The target is a nucleotidyltransferase domain-containing protein from Actinomycetota, possibly just one domain of it. The binder is an antibody Fv, with residues numbered sequentially along each chain.

Target sequence: MRPAAVLERRRAERAGLLASARAFVARLPDALGLRAVAVFGSVARGDFNVWSDVDVLIVAEGLSDDYWSRLAALGDVPSGIEPVVWTSSEWSRQRARGNPIALEAERHGVWLVGSPEQLAV

Starting antibody: VH: EVQLVESGGGLVQPGGSLRLSCAASGFDLKDHGMHWVRQAPGKGLEWVAYIDKSGSSKSYADSVKGRFTISADTSKNTAYLQMNSLRAEDTAVYYCARLPLYPSLENGYWGQGTLVTVSS VL: DIQMTQSPSSLSASVGDRVTITCRASQSVRNFVAWYQQKPGKAPKLLIYSGKYLESGVPSRFSGSRSGTDFTLTISSLQPEDFATYYCQQTAKPPITFGQGTKVEIK

Predicted structure:
Amino acid sequence: MRPAAVLERRRAERAGLLASARAFVARLPDALGLRAVAVFGSVARGDFNVWSDVDVLIVAEGLSDDYWSRLAALGDVPSGIEPVVWTSSEWSRQRARGNPIALEAERHGVWLVGSPEQLAV
Amino acid sequence: EVQLVESGGGLVQPGGSLRLSCAASGFDLKDHGMHWVRQAPGKGLEWVAYIDKSGSSKSYADSVKGRFTISADTSKNTAYLQMNSLRAEDTAVYYCARLPLYPSLENGYWGQGTLVTVSS
Amino acid sequence: DIQMTQSPSSLSASVGDRVTITCRASQSVRNFVAWYQQKPGKAPKLLIYSGKYLESGVPSRFSGSRSGTDFTLTISSLQPEDFATYYCQQTAKPPITFGQGTKVEIK
Repeated sequence: MRPAAVLERRRAERAGLLASARAFVARLPDALGLRAVAVFGSVARGDFNVWSDVDVLIVAEGLSDDYWSRLAALGDVPSGIEPVVWTSSEWSRQRARGNPIALEAERHGVWLVGSPEQLAV
Repeated sequence: EVQLVESGGGLVQPGGSLRLSCAASGFDLKDHGMHWVRQAPGKGLEWVAYIDKSGSSKSYADSVKGRFTISADTSKNTAYLQMNSLRAEDTAVYYCARLPLYPSLENGYWGQGTLVTVSS
Repeated sequence: DIQMTQSPSSLSASVGDRVTITCRASQSVRNFVAWYQQKPGKAPKLLIYSGKYLESGVPSRFSGSRSGTDFTLTISSLQPEDFATYYCQQTAKPPITFGQGTKVEIK
């Protein structure tokens, strides 16, 4: 396969992975009180492979303090989507601590909803 | 810096009771959930109990359900494990811990452990 | 309950060796796996969380990876301070469960 064709296939693959994340986000329940959503990790950076999951950071206001019930609140999560679900205060705390998920999302994230600037307030 | 200090371990007869304490410093217990994890001599790690930061959600391993109660007193920044109807198989070092739940919201902080020996 | 099957149960290695420890979950845990190091008489120390993220202060020779329900801890070049017992842990669903441990010993 020619080098230009490889790059074109890589871009199409990334676009498909981002589209699957957008479809997932579109189905999220309104009760979550969604503030922001970012794709992060290898898909956002572009260094993914065919087996990579799509890492999706969700910042929302209507979350339970029970961490395990947060995943249940998302509804049906497609295979290949790996969600991280934080409150705004958790985002702020993890960003201040230098948590690599927060730093990755801020630096390299593809923000599907909101922006890191909106979460800073 | 975060510290967790367990106390209250000791020797107790089968059928007896013991209360463990976990004094927290470097963070407010009202902002974080707490776990108890135990390790029998020469054995692996076994999760025992969890209490969320609100104190309203509690969960237990099947092996201790109905016998152990986790609680917290945020005014003293201390978590507790009340252990009733103790059995020989409850003999272990008991740790309190903030485990890395979902994902990395609770860092992996552990106390030094306190030994509970259940023996005639 | 989700079982975490860890292998090997023990291994002998020399300083500088690459060490690989595996853990298989009995059902999907997504990426909610942590790895711990424990030395005799000490509490476990968190190394890796969420399958692949290095805890602060942990040397970069430690790494974690996932393939489906199989999780791997790798030490790229074993150091004298790395001789310990290692545990995997799932946090996806209560009860929280640990692998049975892997003891890494000096050859």

The site spans helices, strands and loops. It offers hydrophobic side chains such as Y67, W68, L71, V84 and W86, acidic ones such as D65, D66 and E82, and a polar stretch around Q94, R97 and N99. Antibody residues are marked heavy or light, and all others belong to the target. Every structure and outcome here is a computed prediction, untested by experiment. Each mutant is compared with the reference, the best design so far.

Does changing heavy S to G at position 57 and E to Q at 106, with light R to Y at 30 and P to T at 94, make the antibody less effective? Yes, predicted binding is far weaker. Light R30 has a salt bridge to E82 and hydrogen bonds to the V77 and I81 backbones, while light P94 rests against W68. Tyrosine cannot supply that charge, but the mutant has no reliable structure to show which mutation matters.

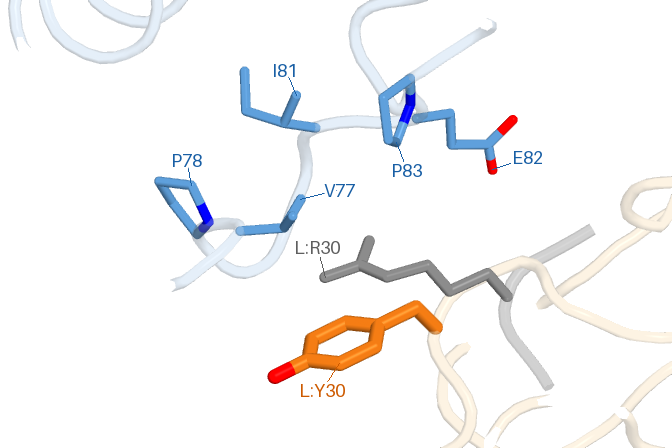
Light R to Y at position 30 near target V77, I81 and E82, with the old side chain gray, the new one orange and the target blue. Here and below, any dashes link polar atoms that lie close in one sampled model; the text counts only contacts that most of the models share.

What is the net effect of heavy Y to Q at position 102, S to L at 104 and E to D at 106, plus light F to L at 32? A predicted gain, making this the reference. Heavy Q102 gives up tyrosine's contacts with L71, V84 and V85, keeps Y67 and hydrogen-bonds to E90. Heavy L104 trades a hydrogen bond to N99 for packing against W86 and Q94, and heavy D106 forms a salt bridge with R97, where glutamate had no steady partner. These gains may outweigh light L32's looser contact with L71.

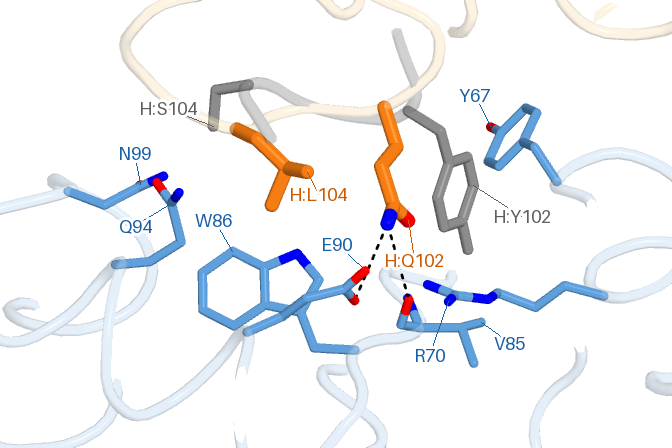
Heavy Y to Q at position 102 and S to L at 104, with target Y67, W86, E90 and Q94.

Is binding stronger or weaker with heavy H to Y at position 32 and L to S at 105? Neither: it is predicted to be about equal, so the reference stays. Heavy Y32 only grazes R93. Heavy S105 loses leucine's packing on R97 and N99 but adds a hydrogen bond to Q94, which may help offset the loss of heavy D106's salt bridge.

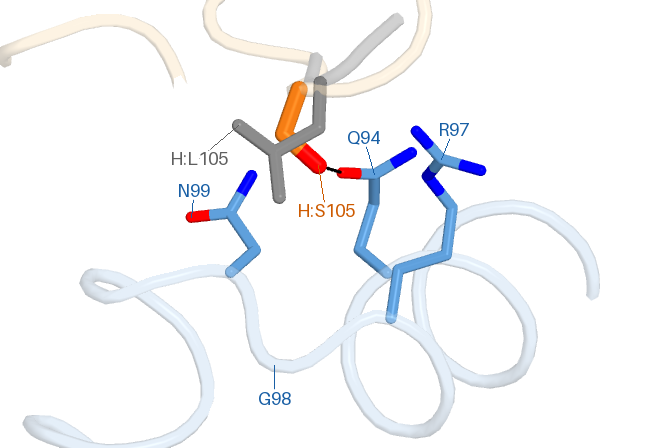
Heavy L to S at position 105 beside target Q94, R97 and N99.

Do heavy P to F at position 103 and light P to V at 94 make the binder less effective? Yes, modelled binding weakens. Light V94 still meets W68, but heavy F103 leaves proline's partners V84, I101 and N99 for Y67 and R70. The ring may be too bulky for the original spot.

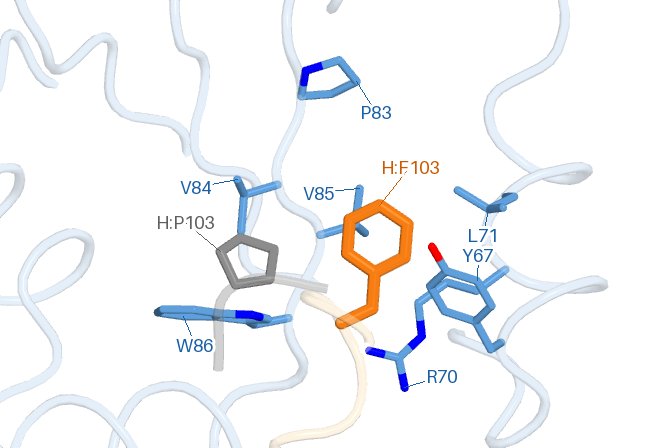
Heavy P to F at position 103 near target Y67, R70 and V84, with the old binder laid onto the new pose.

What happens overall with heavy D to N at position 52 and P to S at 103? Predicted binding improves, and both mutations carry forward. Heavy D52 sits near the like-charged D66, whereas neutral asparagine hydrogen-bonds to D65, as heavy S54 now does too. Relieving that repulsion plausibly helps, although heavy K53 loses its salt bridge to D65. Heavy S103 lets go of I101 but keeps V84 and the backbone bond to N99, while heavy Q102 gains a backbone bond to W86.

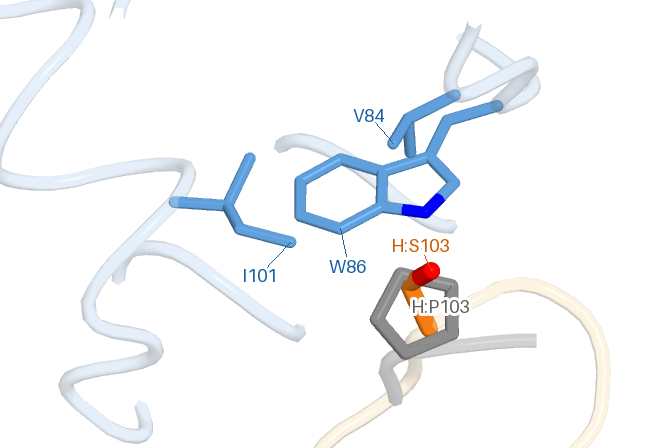
Heavy P to S at position 103 with target V84, W86 and I101.

Stronger or weaker: heavy Y to L at position 50, with light L to F at 32, T to L at 91 and P to Y at 94? Much weaker, by prediction, with no dependable pose. In the reference, heavy Y50 only brushes the target, while light L32, T91 and P94 meet L71, Y67 and W68 respectively. Enlarging all three may crowd this helix, and leucine lacks the hydroxyl that light T91 offers Y67.

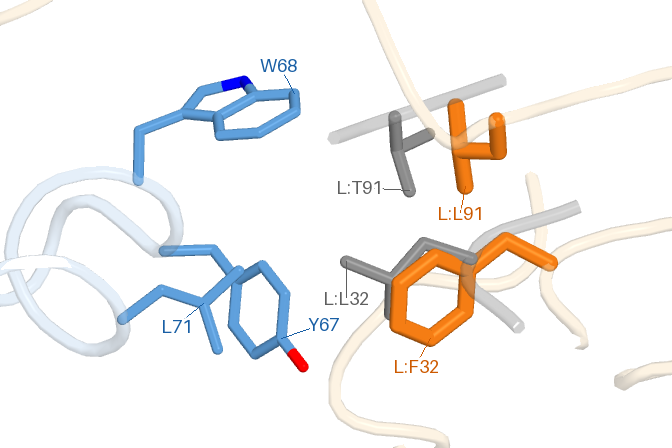
Light T to L at position 91 and L to F at 32, facing target Y67, W68 and L71.

Is the antibody less effective with heavy S to Y at position 54, L to P at 104, L to K at 105 and D to S at 106? Yes, the computed loss is large, and the pose is uncertain. The original residues contact D65, W86, Q94 and R97, among others. Proline may distort the heavy CDR3 loop, and lysine could bring positive charge near R97.

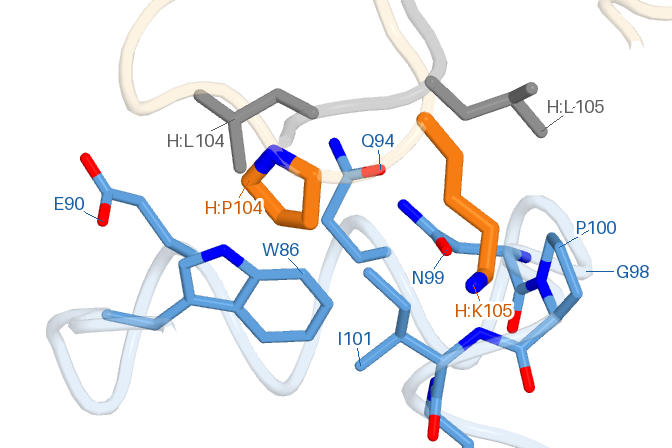
Heavy L to K at position 105 and L to P at 104, laid onto the earlier pose near target W86, Q94 and N99.

What is the net result of heavy Q to H at position 102, L to D at 104 and D to F at 106, plus light T to E at 91? A predicted loss. Heavy H102 reaches L71, V84 and V85 but drops the hydrogen bonds to R70 and W86. Heavy D104 bonds to Q94 yet no longer covers W86, heavy F106 scarcely meets R97, and light E91 exchanges its hold on Y67 for a backbone bond to W68. The new contacts apparently fail to compensate.

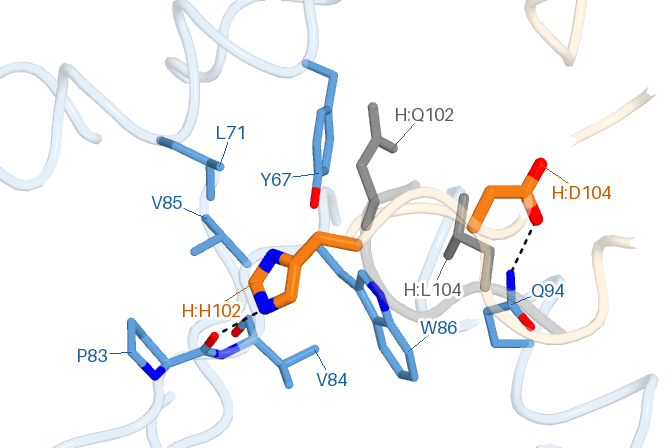
Heavy Q to H at position 102 and L to D at 104, with target Y67, V84, W86 and Q94.

Which way does binding go with heavy H to Y at position 32 and S to I at 57? It is expected to weaken. Heavy Y32 gains a hydrogen bond to R93, but heavy I57 touches D66 without serine's hydrogen bond. Since the tyrosine also appears in an earlier neutral mutant, a greasy side chain against an acid is the likelier cause.

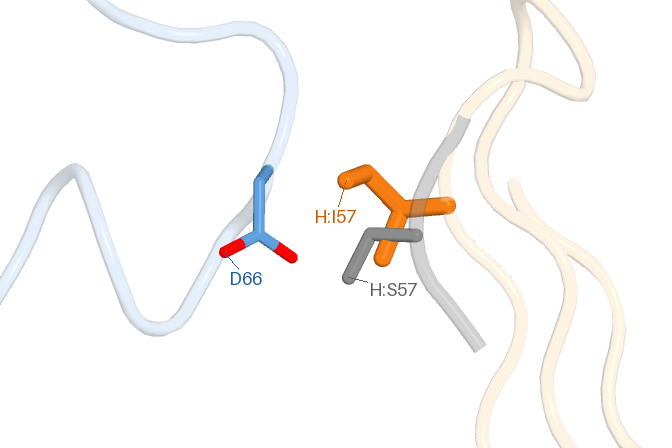
Heavy S to I at position 57 beside target D66.

Does heavy S to P at position 54, with light R to K at 30, Y to G at 53 and A to I at 92, reduce effectiveness? Yes, and sharply, in the prediction. Heavy P54 loses the hydrogen bond to D65, and light G53 has no ring to lay against I101. Light positions 30 and 92 remain marginal contacts, so those losses seem more telling.

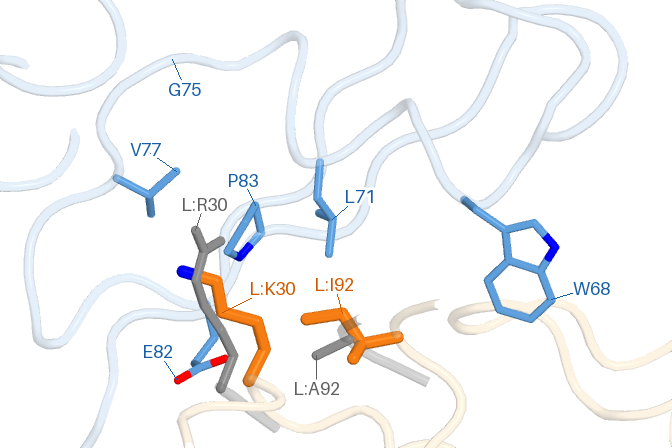
Light R to K at position 30 and A to I at 92, near target W68, L71, V77 and E82.

Where do heavy Q to Y at position 102 and D to Q at 106, plus light K to R at 52 and A to G at 92, leave binding? At a large predicted loss. Light R52 preserves the salt bridge to D55, and light position 92 remains peripheral. Heavy Y102 spreads over L71, V84 and V85 but forfeits the R70 and W86 bonds. Heavy S103, L104 and Q106 all loosen their hold, suggesting a displaced loop.

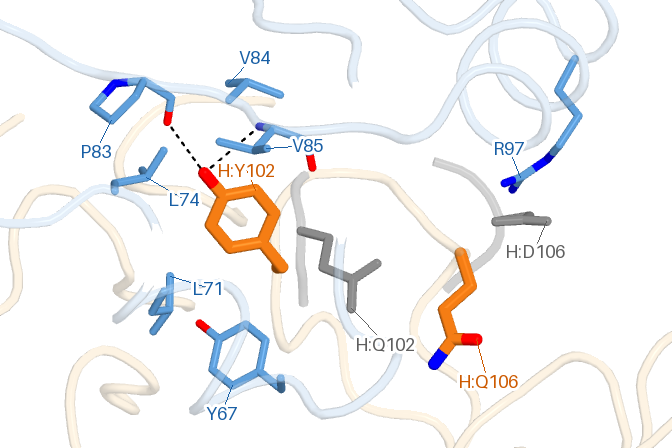
Heavy Q to Y at position 102 and D to Q at 106, with target Y67, L71, V84 and R97.

Is binding stronger or weaker after heavy S to P at position 103 and light L to V at 32? Weaker, as modelled. Heavy P103 regains I101, but the shorter light V32 no longer reaches L71. Heavy Q102's bond to W86 and light T91's bonds to Y67 also disappear, and either mutation could be responsible.

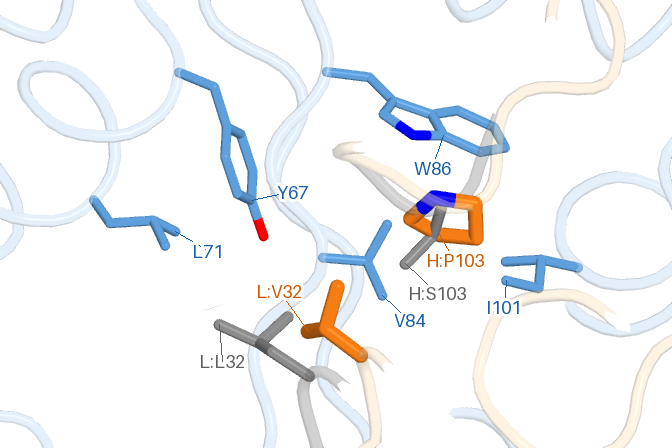
Heavy S to P at position 103 and light L to V at 32, near target L71, V84 and I101.

Do heavy Q to Y at position 102 and light T to I at 91 make the binder less effective? Yes, predicted binding falls steeply. Light I91 stays against Y67 but loses its side-chain hydrogen bond. Heavy Y102 trades the R70 and W86 bonds for broad packing that includes L71 and L74, while heavy L104 leaves W86 and E90. Again, tyrosine's fit may come at its neighbors' expense.

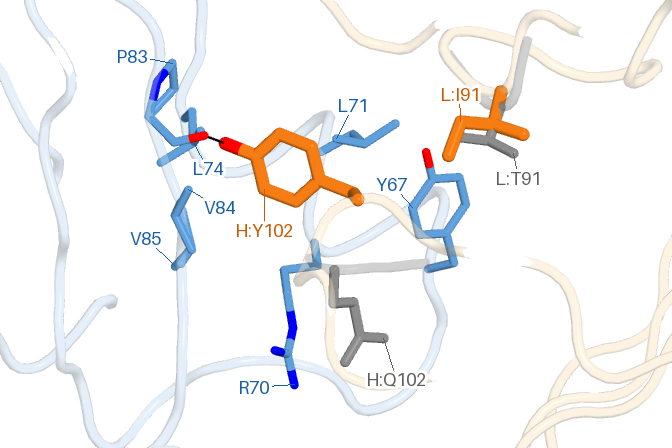
Heavy Q to Y at position 102 and light T to I at 91, with target Y67, R70, L71 and L74.

What is the net effect of heavy N to Y at position 52, S to N at 54, S to A at 57 and L to S at 104? A predicted loss. The first three mutations remove hydrogen bonds to D65 and D66, and heavy S104 no longer covers W86. Heavy K53 recovers its salt bridge to D65, but that seems insufficient.

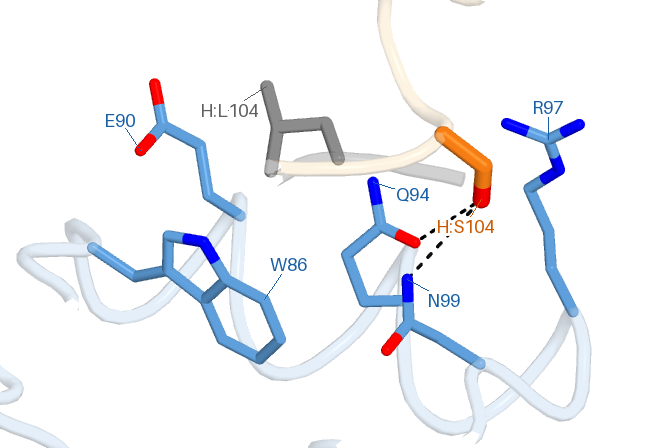
Heavy L to S at position 104 near target W86, E90 and Q94.

The best design overall is the fifth mutant, with heavy N52, Q102, S103, L104 and D106 and light L32. It is predicted to bind better than the starting antibody, and its modelled interface is moderately confident.

Final sequence: VH: EVQLVESGGGLVQPGGSLRLSCAASGFDLKDHGMHWVRQAPGKGLEWVAYINKSGSSKSYADSVKGRFTISADTSKNTAYLQMNSLRAEDTAVYYCARLPLQSLLDNGYWGQGTLVTVSS VL: DIQMTQSPSSLSASVGDRVTITCRASQSVRNLVAWYQQKPGKAPKLLIYSGKYLESGVPSRFSGSRSGTDFTLTISSLQPEDFATYYCQQTAKPPITFGQGTKVEIK

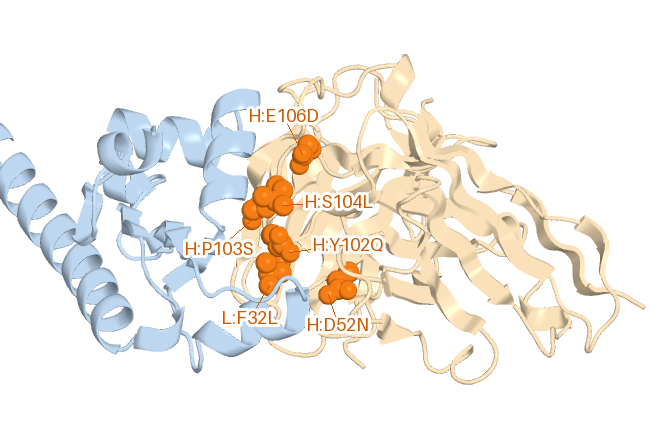
The final complex, with the target pale blue, the binder pale orange and side chains that differ from the start as orange spheres.

Because mutations come in groups, each position's role remains an inference. The predictions favor small, neutral hydrogen-bonding side chains at heavy 52, 54 and 57, facing D65 and D66. In heavy CDR3, they favor glutamine at 102 for Y67 and R70, serine at 103 beside V84, leucine at 104 over W86 and aspartate at 106 by R97. Heavy 105 seems more tolerant.

On the light chain, the favored design has L32 against L71, T91 bonding to Y67, P94 and I96 against W68, and Y53 against I101. Positive light K52 and R66 pair with the acids D55, D53 and E82. The predictions argue against negative or greasy side chains facing D65 and D66, losing the light 91 hydroxyl, and rings at heavy 102 or 103, whose new packing comes with lost contacts nearby.